Client: The target is bacterial GMP synthase [glutamine-hydrolyzing], possibly one domain of it, and the binder is a 91-residue minibinder.
Target sequence: MKIGILLTGHPPDELQDKFSEYDAMFAALLDGNGFTYETFAVVDGQFPKDAFQADGWIITGSRHGAYEDHAWIPPLEDLIRAVQHSGRPLIGVCFGHQIIAQALGGKVEKFTGGWAVGRTEYDLDGQSVTLNAWHQDQVVELPEGARVIGANDFCRNAMVSYGDNIWTVQAHPEYGDAFIQGLMETRGKGVVPDPLMEAAANRLPGPDDNATIGRHMAEFLKKERA
Starting binder, the first parent sequence: MTKEKFLEALEGYFDIEAIEEEFAKAGLTLEEFLEKIFENYDENYEEIDEAIDEAFEEIKEYFEDEKDFGILEGFRKQMKILIPYLKRKEQ

Structure prediction before any mutation:
């Protein structure tokens, strides 16, 4: 099964010696499922020809807001709607979660309640799952047909499905503790409030449910659809 | 720490105008809300988490839209981090 990875951002330059690009992080998270990958850096203007160039799709995170005026955002939204119509599976993570909601008629905003940083707990169908978060934006209005499947009190729309072929998550199952620490030391400086980064650092290291969510993502991508 | 110093510190961490808009939906100001917190706990800050929670529970019923309350939940949680942090910086 060929997975198209739509890169909407790059890790900080300062971390490139220790950490791979986001496409390789997802490949590692989904390892052991027989997937092959093709990467499209849509943030750099590199788009697939159409929704059929891969058997399933993943949209990665970005430092950009979905509401920002970038030349690559409108064609990405068009691609999202084309993938939805095709019935092929689509997963969105962080920015990917947000841009999918926006493309389908929802609303994304810089969240007045502030940042979510580091180890965060969510209710997924009555089960507590722990994932690393790194976001200030949230989906504040859901499009029609959205079904919330995961939430907490801070992030009411944390995991969302649309029909049987789109699944999204606000947090980062592809981020381990070391990468969160790296973000706090680089991209977070002067952007994320110091008290929040200190509190997040005090929760490191620790267990997470990255592998459990990775298995759910792989099952979702492999699910047989009529 | 005075209420005025605390308000000044908050401006470094939050979008105060946006938070004021959320409080205005309940007929409150951020300043009135902060007074509830400072009234509800000892100046030594040892019970600040409980004071914050009590203040938010007191205003919870004035918000009709669950989405607005989600924003205030974020503010509540970040204050529980920020206030002890600022107290440590005073010492």
């Amino acid at each position: 099964m060929k997975i198209g990875i739509l890169l909407t951002g790059h890790p900080p330059d300062e971390l490139q010696d220790k950490f791979s690009e986001y496409d390789a992080m997802f490949a590692a998270l989904l390892d052991g499922n027989g997937f092959t990958y093709e990467t499209f850096a849509v943030v750099d203007g590199q788009f697939p020809k159409d929704a059929f160039q891969a058997d399933g799709w993943i949209i990665t995170g970005s430092r950009h807001g979905a509401y920002e005026d970038h030349a690559w955002i409108p064609p990405l939204e068009d691609l999202i709607r084309a993938v939805q119509h095709s019935g092929r599976p689509l997963i969105g993570v962080c920015f990917g979660h947000q841009i999918i909601a926006q493309a389908l008629g929802g609303k994304v905003e810089k969240f007045t309640g502030g940042w979510a940083v580091g180890r965060t707990e969510y209710d997924l169908d009555g089960q507590s799952v722990t994932l690393n978060a790194w976001h200030q934006d949230q989906v504040v209005e859901l499009p029609e047909g959205a079904r919330v499947i995961g939430a907490n009190d801070f992030c009411r729309n944390a995991m969302v499905s649309y029909g049987d072929n789109i699944w999204t998550v606000q947090a980062h199952p592809e981020y381990g503790d070391a990468f969160i620490q790296g973000l706090m030391e680089t991209r977070g400086k002067g952007v994320v409030p110091d008290p929040l980064m200190e509190a997040a650092a005090n929760r490191l290291p620790g267990p997470d449910d990255n592998a459990t969510i990775g298995r759910h993502m792989a099952e979702f991508l492999k699910k047989e659809r009529a | 720490m005075t209420k005025e110093k605390f308000l000044e510190a908050l401006e470094g961490y939050f979008d105060i105008e946006a938070i004021e808009e959320e409080f205005a939906k309940a007929g409150l100001t951020l300043e009135e809300f902060l007074e509830k917190i400072f009234e509800n706990y000892d100046e030594n800050y040892e019970e600040i988490d409980e004071a914050i929670d009590e203040a938010f529970e007191e205003i919870k019923e004035y918000f009709e839209d669950e989405k607005d309350f989600g924003i205030l939940e974020g503010f509540r949680k970040q204050m529980k981090i920020l206030i002890p942090y600022l107290k440590r910086k005073e010492q």

Consultant: Both the structures and the binding outcomes discussed here are computed from models of the two proteins together, not measured.

Client: Trial 1 combines Y85→L/R88→M, both in the binder's helix 5. How should this variant be ranked against the parent sequence?

Consultant: Far below it, by prediction, so the parent sequence stays. In the parent, binder Y85 lies against target P195 and E198, and binder R88 forms a salt bridge with target E198. Methionine has no charge to offer E198, and leucine lacks tyrosine's ring and hydroxyl, which plausibly hurts. The variant's own placement is too uncertain to read new contacts.

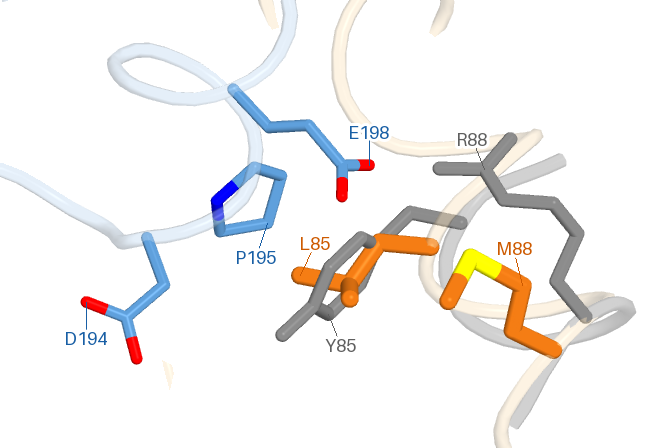
Close-up of Y85→L/R88→M laid onto the parent pose, with the old side chains in gray, the new ones in orange and target residues D194, P195 and E198 in blue. In every panel, a dashed line is a polar contact in that particular model; a bond that most other predictions lack is treated as absent in the text.

Client: Trial 2 is Y13→V in helix 1 with K77→L in helix 5. Is it affinity-enhancing, affinity-reducing or neutral?

Consultant: Affinity-reducing, the models predict, and the parent sequence is kept. Binder Y13 rests on target prolines P193 and P195, while K77 only grazes target F154. Valine is smaller than tyrosine and has no aromatic ring, so it probably covers the prolines less well. No reliable pose shows what replaces those contacts, and the share owed to K77→L is unknown.

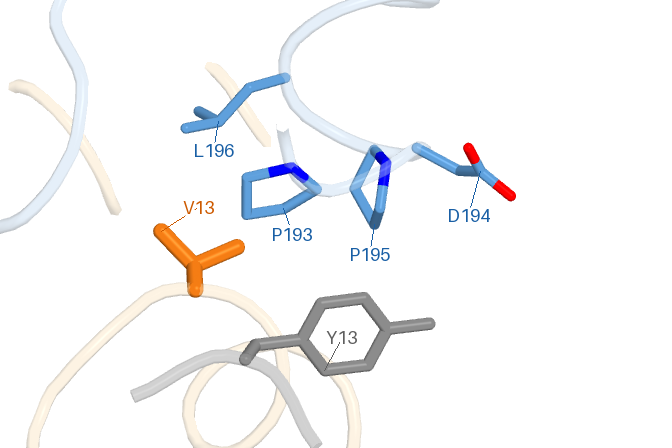
Close-up of Y13→V with target residues P193, D194, P195 and L196.

Client: Trial 3 pairs I19→L in helix 2 with R88→V in helix 5. Would it bind the target less well than the parent sequence?

Consultant: Yes, much less well according to the prediction, and neither replacement is carried forward. Binder I19 sits against target T112, and leucine is similar in size and greasiness. The more obvious change is at 88, where uncharged valine cannot keep the salt bridge to target E198. That is an inference, since the two were tried together and the variant's interface is not resolved.

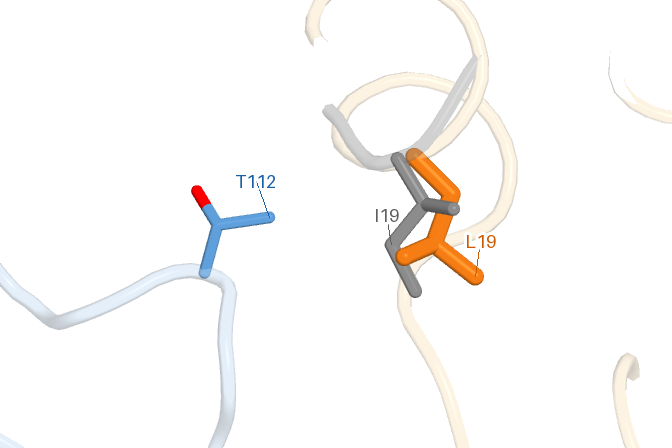
Close-up of I19→L laid onto the parent pose, with target residue T112.

Client: Trial 4 is E66→G/G70→D, again in helix 5. Does it lose or gain affinity relative to the parent sequence?

Consultant: It is predicted to lose a great deal, so the parent sequence stands. Binder E66 makes a salt bridge with target R156, and G70 lightly touches target F111, D153 and F154. Glycine removes the charge that pairs with R156, while the new aspartate brings a negative charge near target D153. Either could contribute; the pair cannot separate them, and the model gives no trustworthy new contacts.

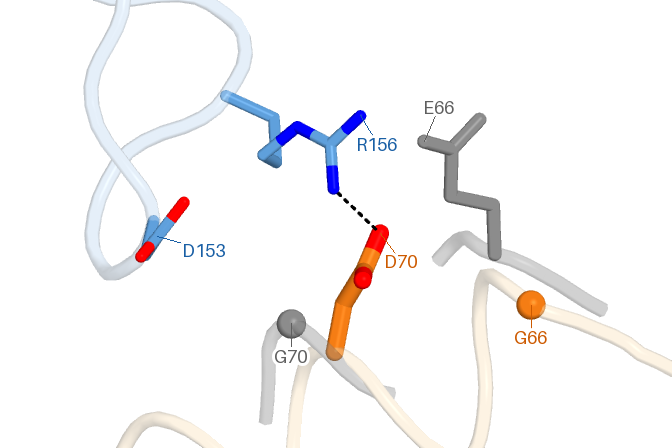
Close-up of E66→G/G70→D with target residues D153 and R156.

Client: Trial 5 is A18→I in helix 2 plus I71→L in helix 5. In short, what is the expected effect on binding?

Consultant: Expected to diminish it strongly; the parent sequence is unchanged. Binder A18 packs against target T112, and binder I71 against target F111 and T112. Both replacements remain hydrophobic, so lost greasiness is not the answer. A bulkier residue at 18 or a different side-chain shape at 71 may fit poorly, but without a dependable pose the contacts cannot settle it.

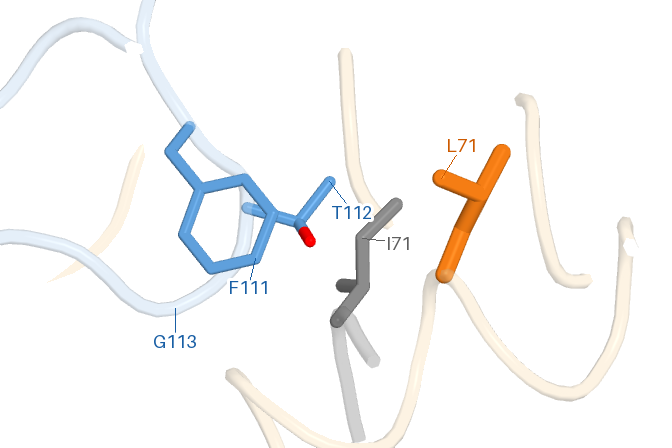
Close-up of I71→L with target residues F111, T112 and G113.

Client: Trial 6 is E66→K/I71→R in helix 5. Tighter, looser or the same?

Consultant: Much looser, as predicted, and the parent sequence remains the reference. Lysine at 66 puts a positive charge where glutamate had paired with target R156, so attraction likely becomes repulsion. Arginine at 71 puts another charge where isoleucine had met target F111 and T112. The two effects are not separated, and the variant's actual contacts are unclear.

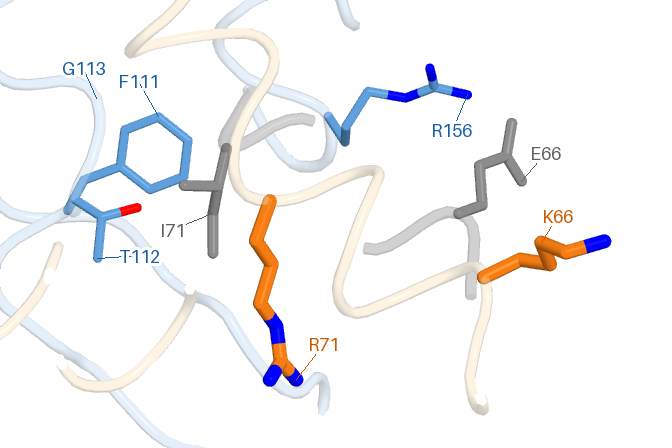
Close-up of E66→K/I71→R with target residues F111, T112, G113 and R156.

Client: Trial 7 is E73→Y/I81→R, both in helix 5. How should it rank against the parent sequence?

Consultant: Well below, on the predictions, so both replacements are dropped. Binder E73 lies against target D153 despite their like charges, so removing its charge might have seemed helpful. Binder I81, however, packs on target P195, L196 and A199, a largely nonpolar patch that suits a long, charged arginine poorly. That may outweigh any relief at 73, though the new interface could not be modelled dependably.

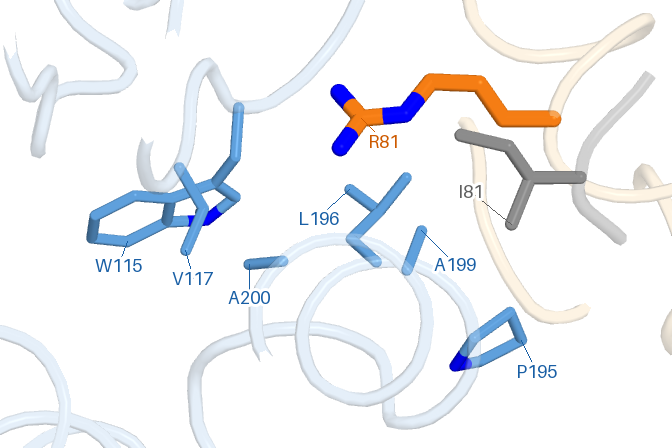
Close-up of I81→R with target residues W115, V117, P195, L196, A199 and A200.

Client: Trial 8 is I71→V/K77→E in helix 5. How would you classify it?

Consultant: Strongly affinity-reducing, by prediction; the parent sequence holds. Valine keeps position 71 hydrophobic but is slightly smaller than isoleucine, so it may fill less space against target F111 and T112. At 77 the charge is reversed, although the parent's lysine only brushes target F154. The contacts do not say which change matters more.

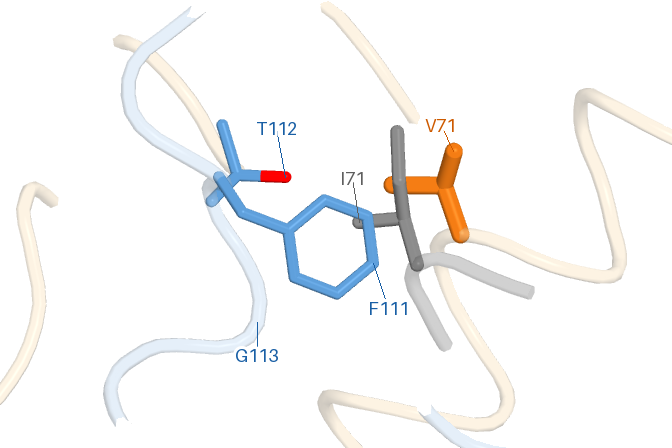
Close-up of I71→V with target residues F111, T112 and G113.

Client: Trial 9 is A18→R in helix 2 and K67→H in helix 5. Would it bind less well than the parent sequence?

Consultant: Yes, far less well in the predictions, and it is not adopted. Binder A18 is a small residue against target T112, and arginine is much larger and charged, so crowding is a reasonable suspicion. Binder K67 has only slight contact with target V140 and E141. No settled pose is available to test that suspicion.

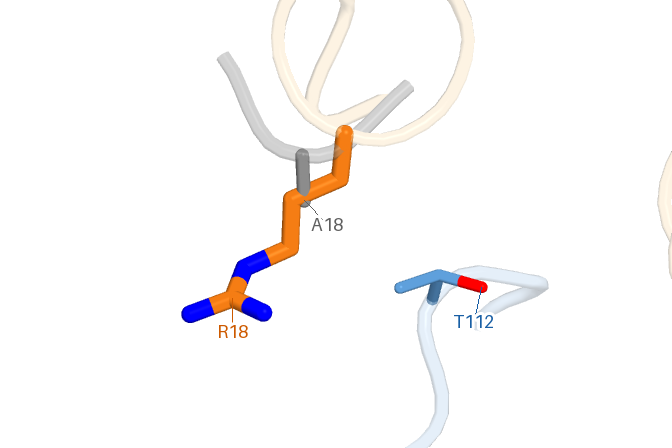
Close-up of A18→R with target residue T112.

Client: Trial 10 is L30→I in helix 3 with I71→T in helix 5. Does it gain or lose affinity?

Consultant: A large loss is predicted, leaving the parent sequence in place. Binder L30 has no steady contact with the target, whereas I71 packs on target F111 and T112. Threonine is smaller and more polar than isoleucine, which probably weakens that hydrophobic contact. An effect of L30→I on the binder's own fold cannot be excluded.

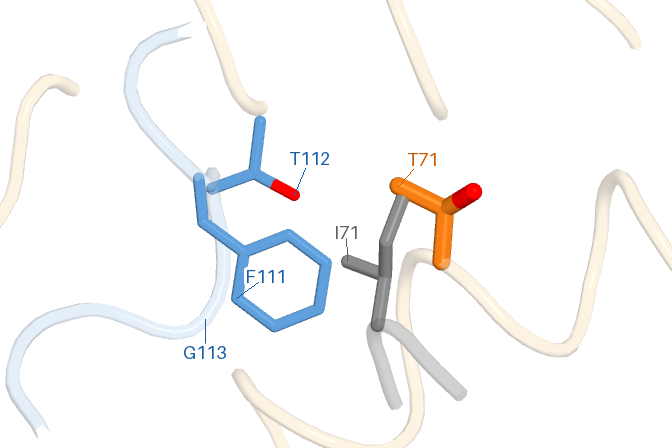
Close-up of I71→T with target residues F111, T112 and G113.

Client: Trial 11 is F14→M, in a loop, with L34→F in helix 3. What is the expected effect on binding?

Consultant: Expected to enhance it greatly, so this variant becomes the parent sequence. Neither residue steadily touches the target before or after, so their own contacts do not explain the gain. Elsewhere, binder K67 now forms a salt bridge with target E109 and packs on V140, while Q78 loses its packing on target G114 and its side-chain hydrogen bond to the W115 backbone. The replacements may act indirectly, through the binder's shape.

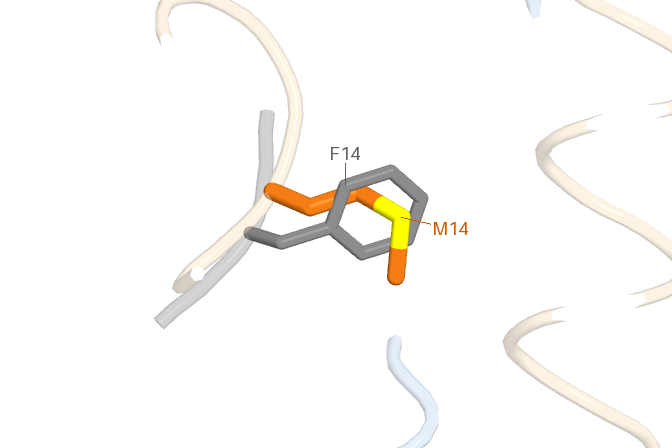
Close-up of F14→M, where no target residue is near enough to be drawn.

Client: Trial 12, from that new parent sequence, is G70→R/Y85→W in helix 5. Tighter, looser or the same?

Consultant: Much looser, the models predict, so the trial 11 parent sequence stays. R70 does gain a hydrogen bond to target Q138 and packs on target R156, and W85 still packs on P195 and hydrogen-bonds to E198. But K67 loses both its salt bridge to target E109 and its packing on V140, and I71 loses F111. A large, positive side chain beside R156 may be the disturbance, though the tryptophan could share the blame.

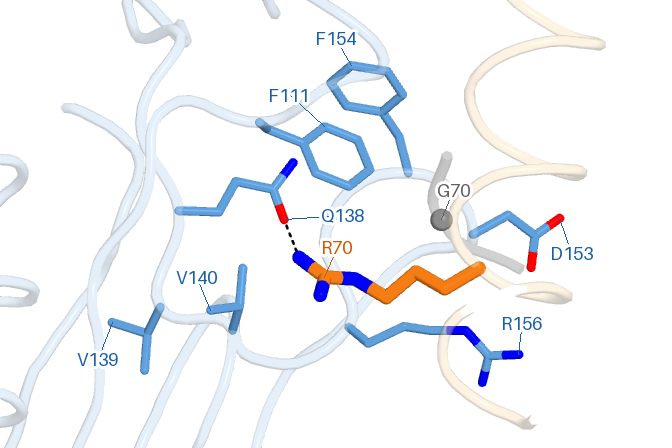
Close-up of G70→R with target residues F111, Q138, V139, V140, D153, F154 and R156.

Client: Trial 13 is E66→D/R88→K, two charge-preserving changes in helix 5. Where does it rank?

Consultant: Above the parent sequence, by prediction, and it takes over that role. In the trial 11 model, E66 had only marginal contact with target R156; D66 packs on it and forms a salt bridge. K88 keeps the salt bridge that R88 made with target E198. Binder F69 also gains packing on target D153. The restored charge pair at 66 is a likely contributor, but the replacements were not tested apart.

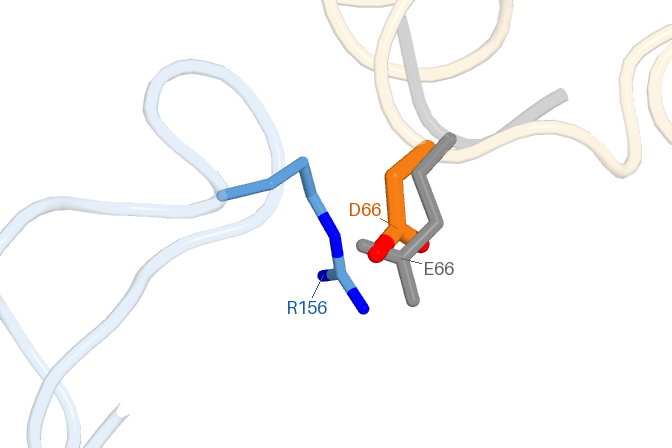
Close-up of E66→D with target residue R156.

Client: Trial 14 is I71→A/Y85→F in helix 5. Enhancing, reducing or neutral?

Consultant: Reducing, and by a wide margin in the prediction; the trial 13 parent sequence is retained. A71 only skims target F111, T112 and G113, where isoleucine had packed firmly on the first two. F85 still packs on target P195 and E198 but no longer on D194. The lost bulk at 71 is a plausible cause, with the missing tyrosine hydroxyl at 85 a possible second.

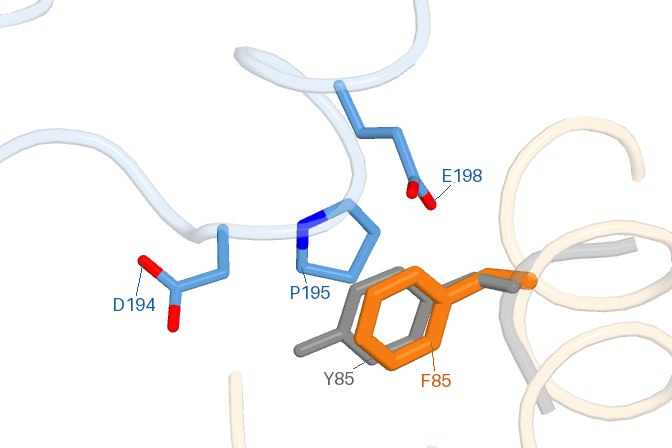
Close-up of Y85→F with target residues D194, P195 and E198.

Client: Trial 15 is a single replacement, I81→A in helix 5. Would it bind less well than the parent sequence?

Consultant: No, it is predicted to bind better, and it becomes the parent sequence. With nothing else changed, the gain belongs to this replacement. Yet the contacts do not explain it: I81 packed on target P195, L196 and A199, while A81 keeps only P195. Perhaps the smaller side chain relieves crowding, but the model does not show that directly.

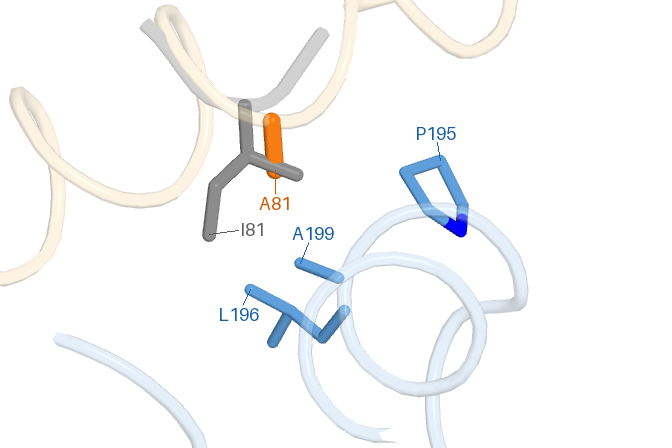
Close-up of I81→A with target residues P195, L196 and A199.

Client: Which sequence is best overall, then?

Consultant: The trial 15 variant, which carries F14→M/L34→F/E66→D/R88→K/I81→A and is predicted to bind far better than the starting binder.
Best sequence: MTKEKFLEALEGYMDIEAIEEEFAKAGLTLEEFFEKIFENYDENYEEIDEAIDEAFEEIKEYFEDDKDFGILEGFRKQMKALIPYLKKKEQ

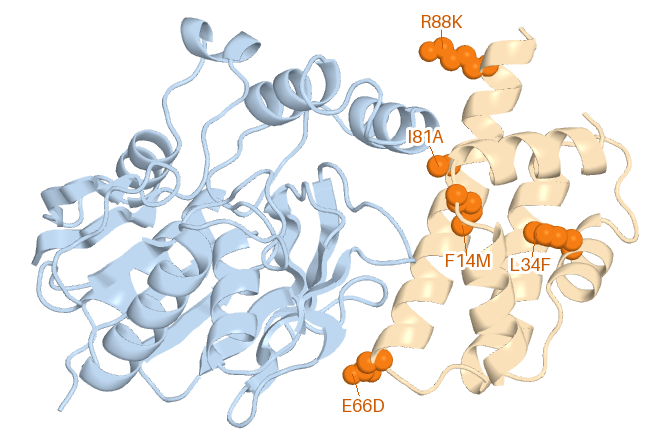
The whole final complex, with the target in pale blue, the binder in pale orange and the side chains that differ from the start shown as orange spheres.

Client: What does this target want from a binder?

Consultant: The predictions favor a helix 5 that carries most of the interface, with a different chemistry at each stretch.

At 71, keep isoleucine against target F111 and T112: leucine, valine, threonine, alanine and arginine all appear in losing variants, though always with a partner. At 85, keep tyrosine for target D194, P195 and E198; leucine, tryptophan and phenylalanine also lost, again in pairs. Y13 adds an aromatic contact to P193 and P195.

Match charges. Position 66 needs a negative side chain for target R156, with aspartate in the best design; glycine and lysine came in losing pairs. Lysine at 67 suits target E109 and V140. At 88, the variants that lost the positive charge did poorly, while lysine was accepted, although its salt bridge to E198 is not among the final model's contacts.

Keep K77 and Q78, whose side chains hydrogen-bond to the target backbone at W115 and G113 respectively. At 81, favor small alanine and be wary of arginine. Avoid charged side chains at 70 and larger ones at 18, with the caution that each was tried only in combination. E73 still sits close to like-charged D153, a possible weak point that no trial tests alone. And residues away from the interface deserve attention too: F14→M/L34→F brings a large predicted gain without touching the target.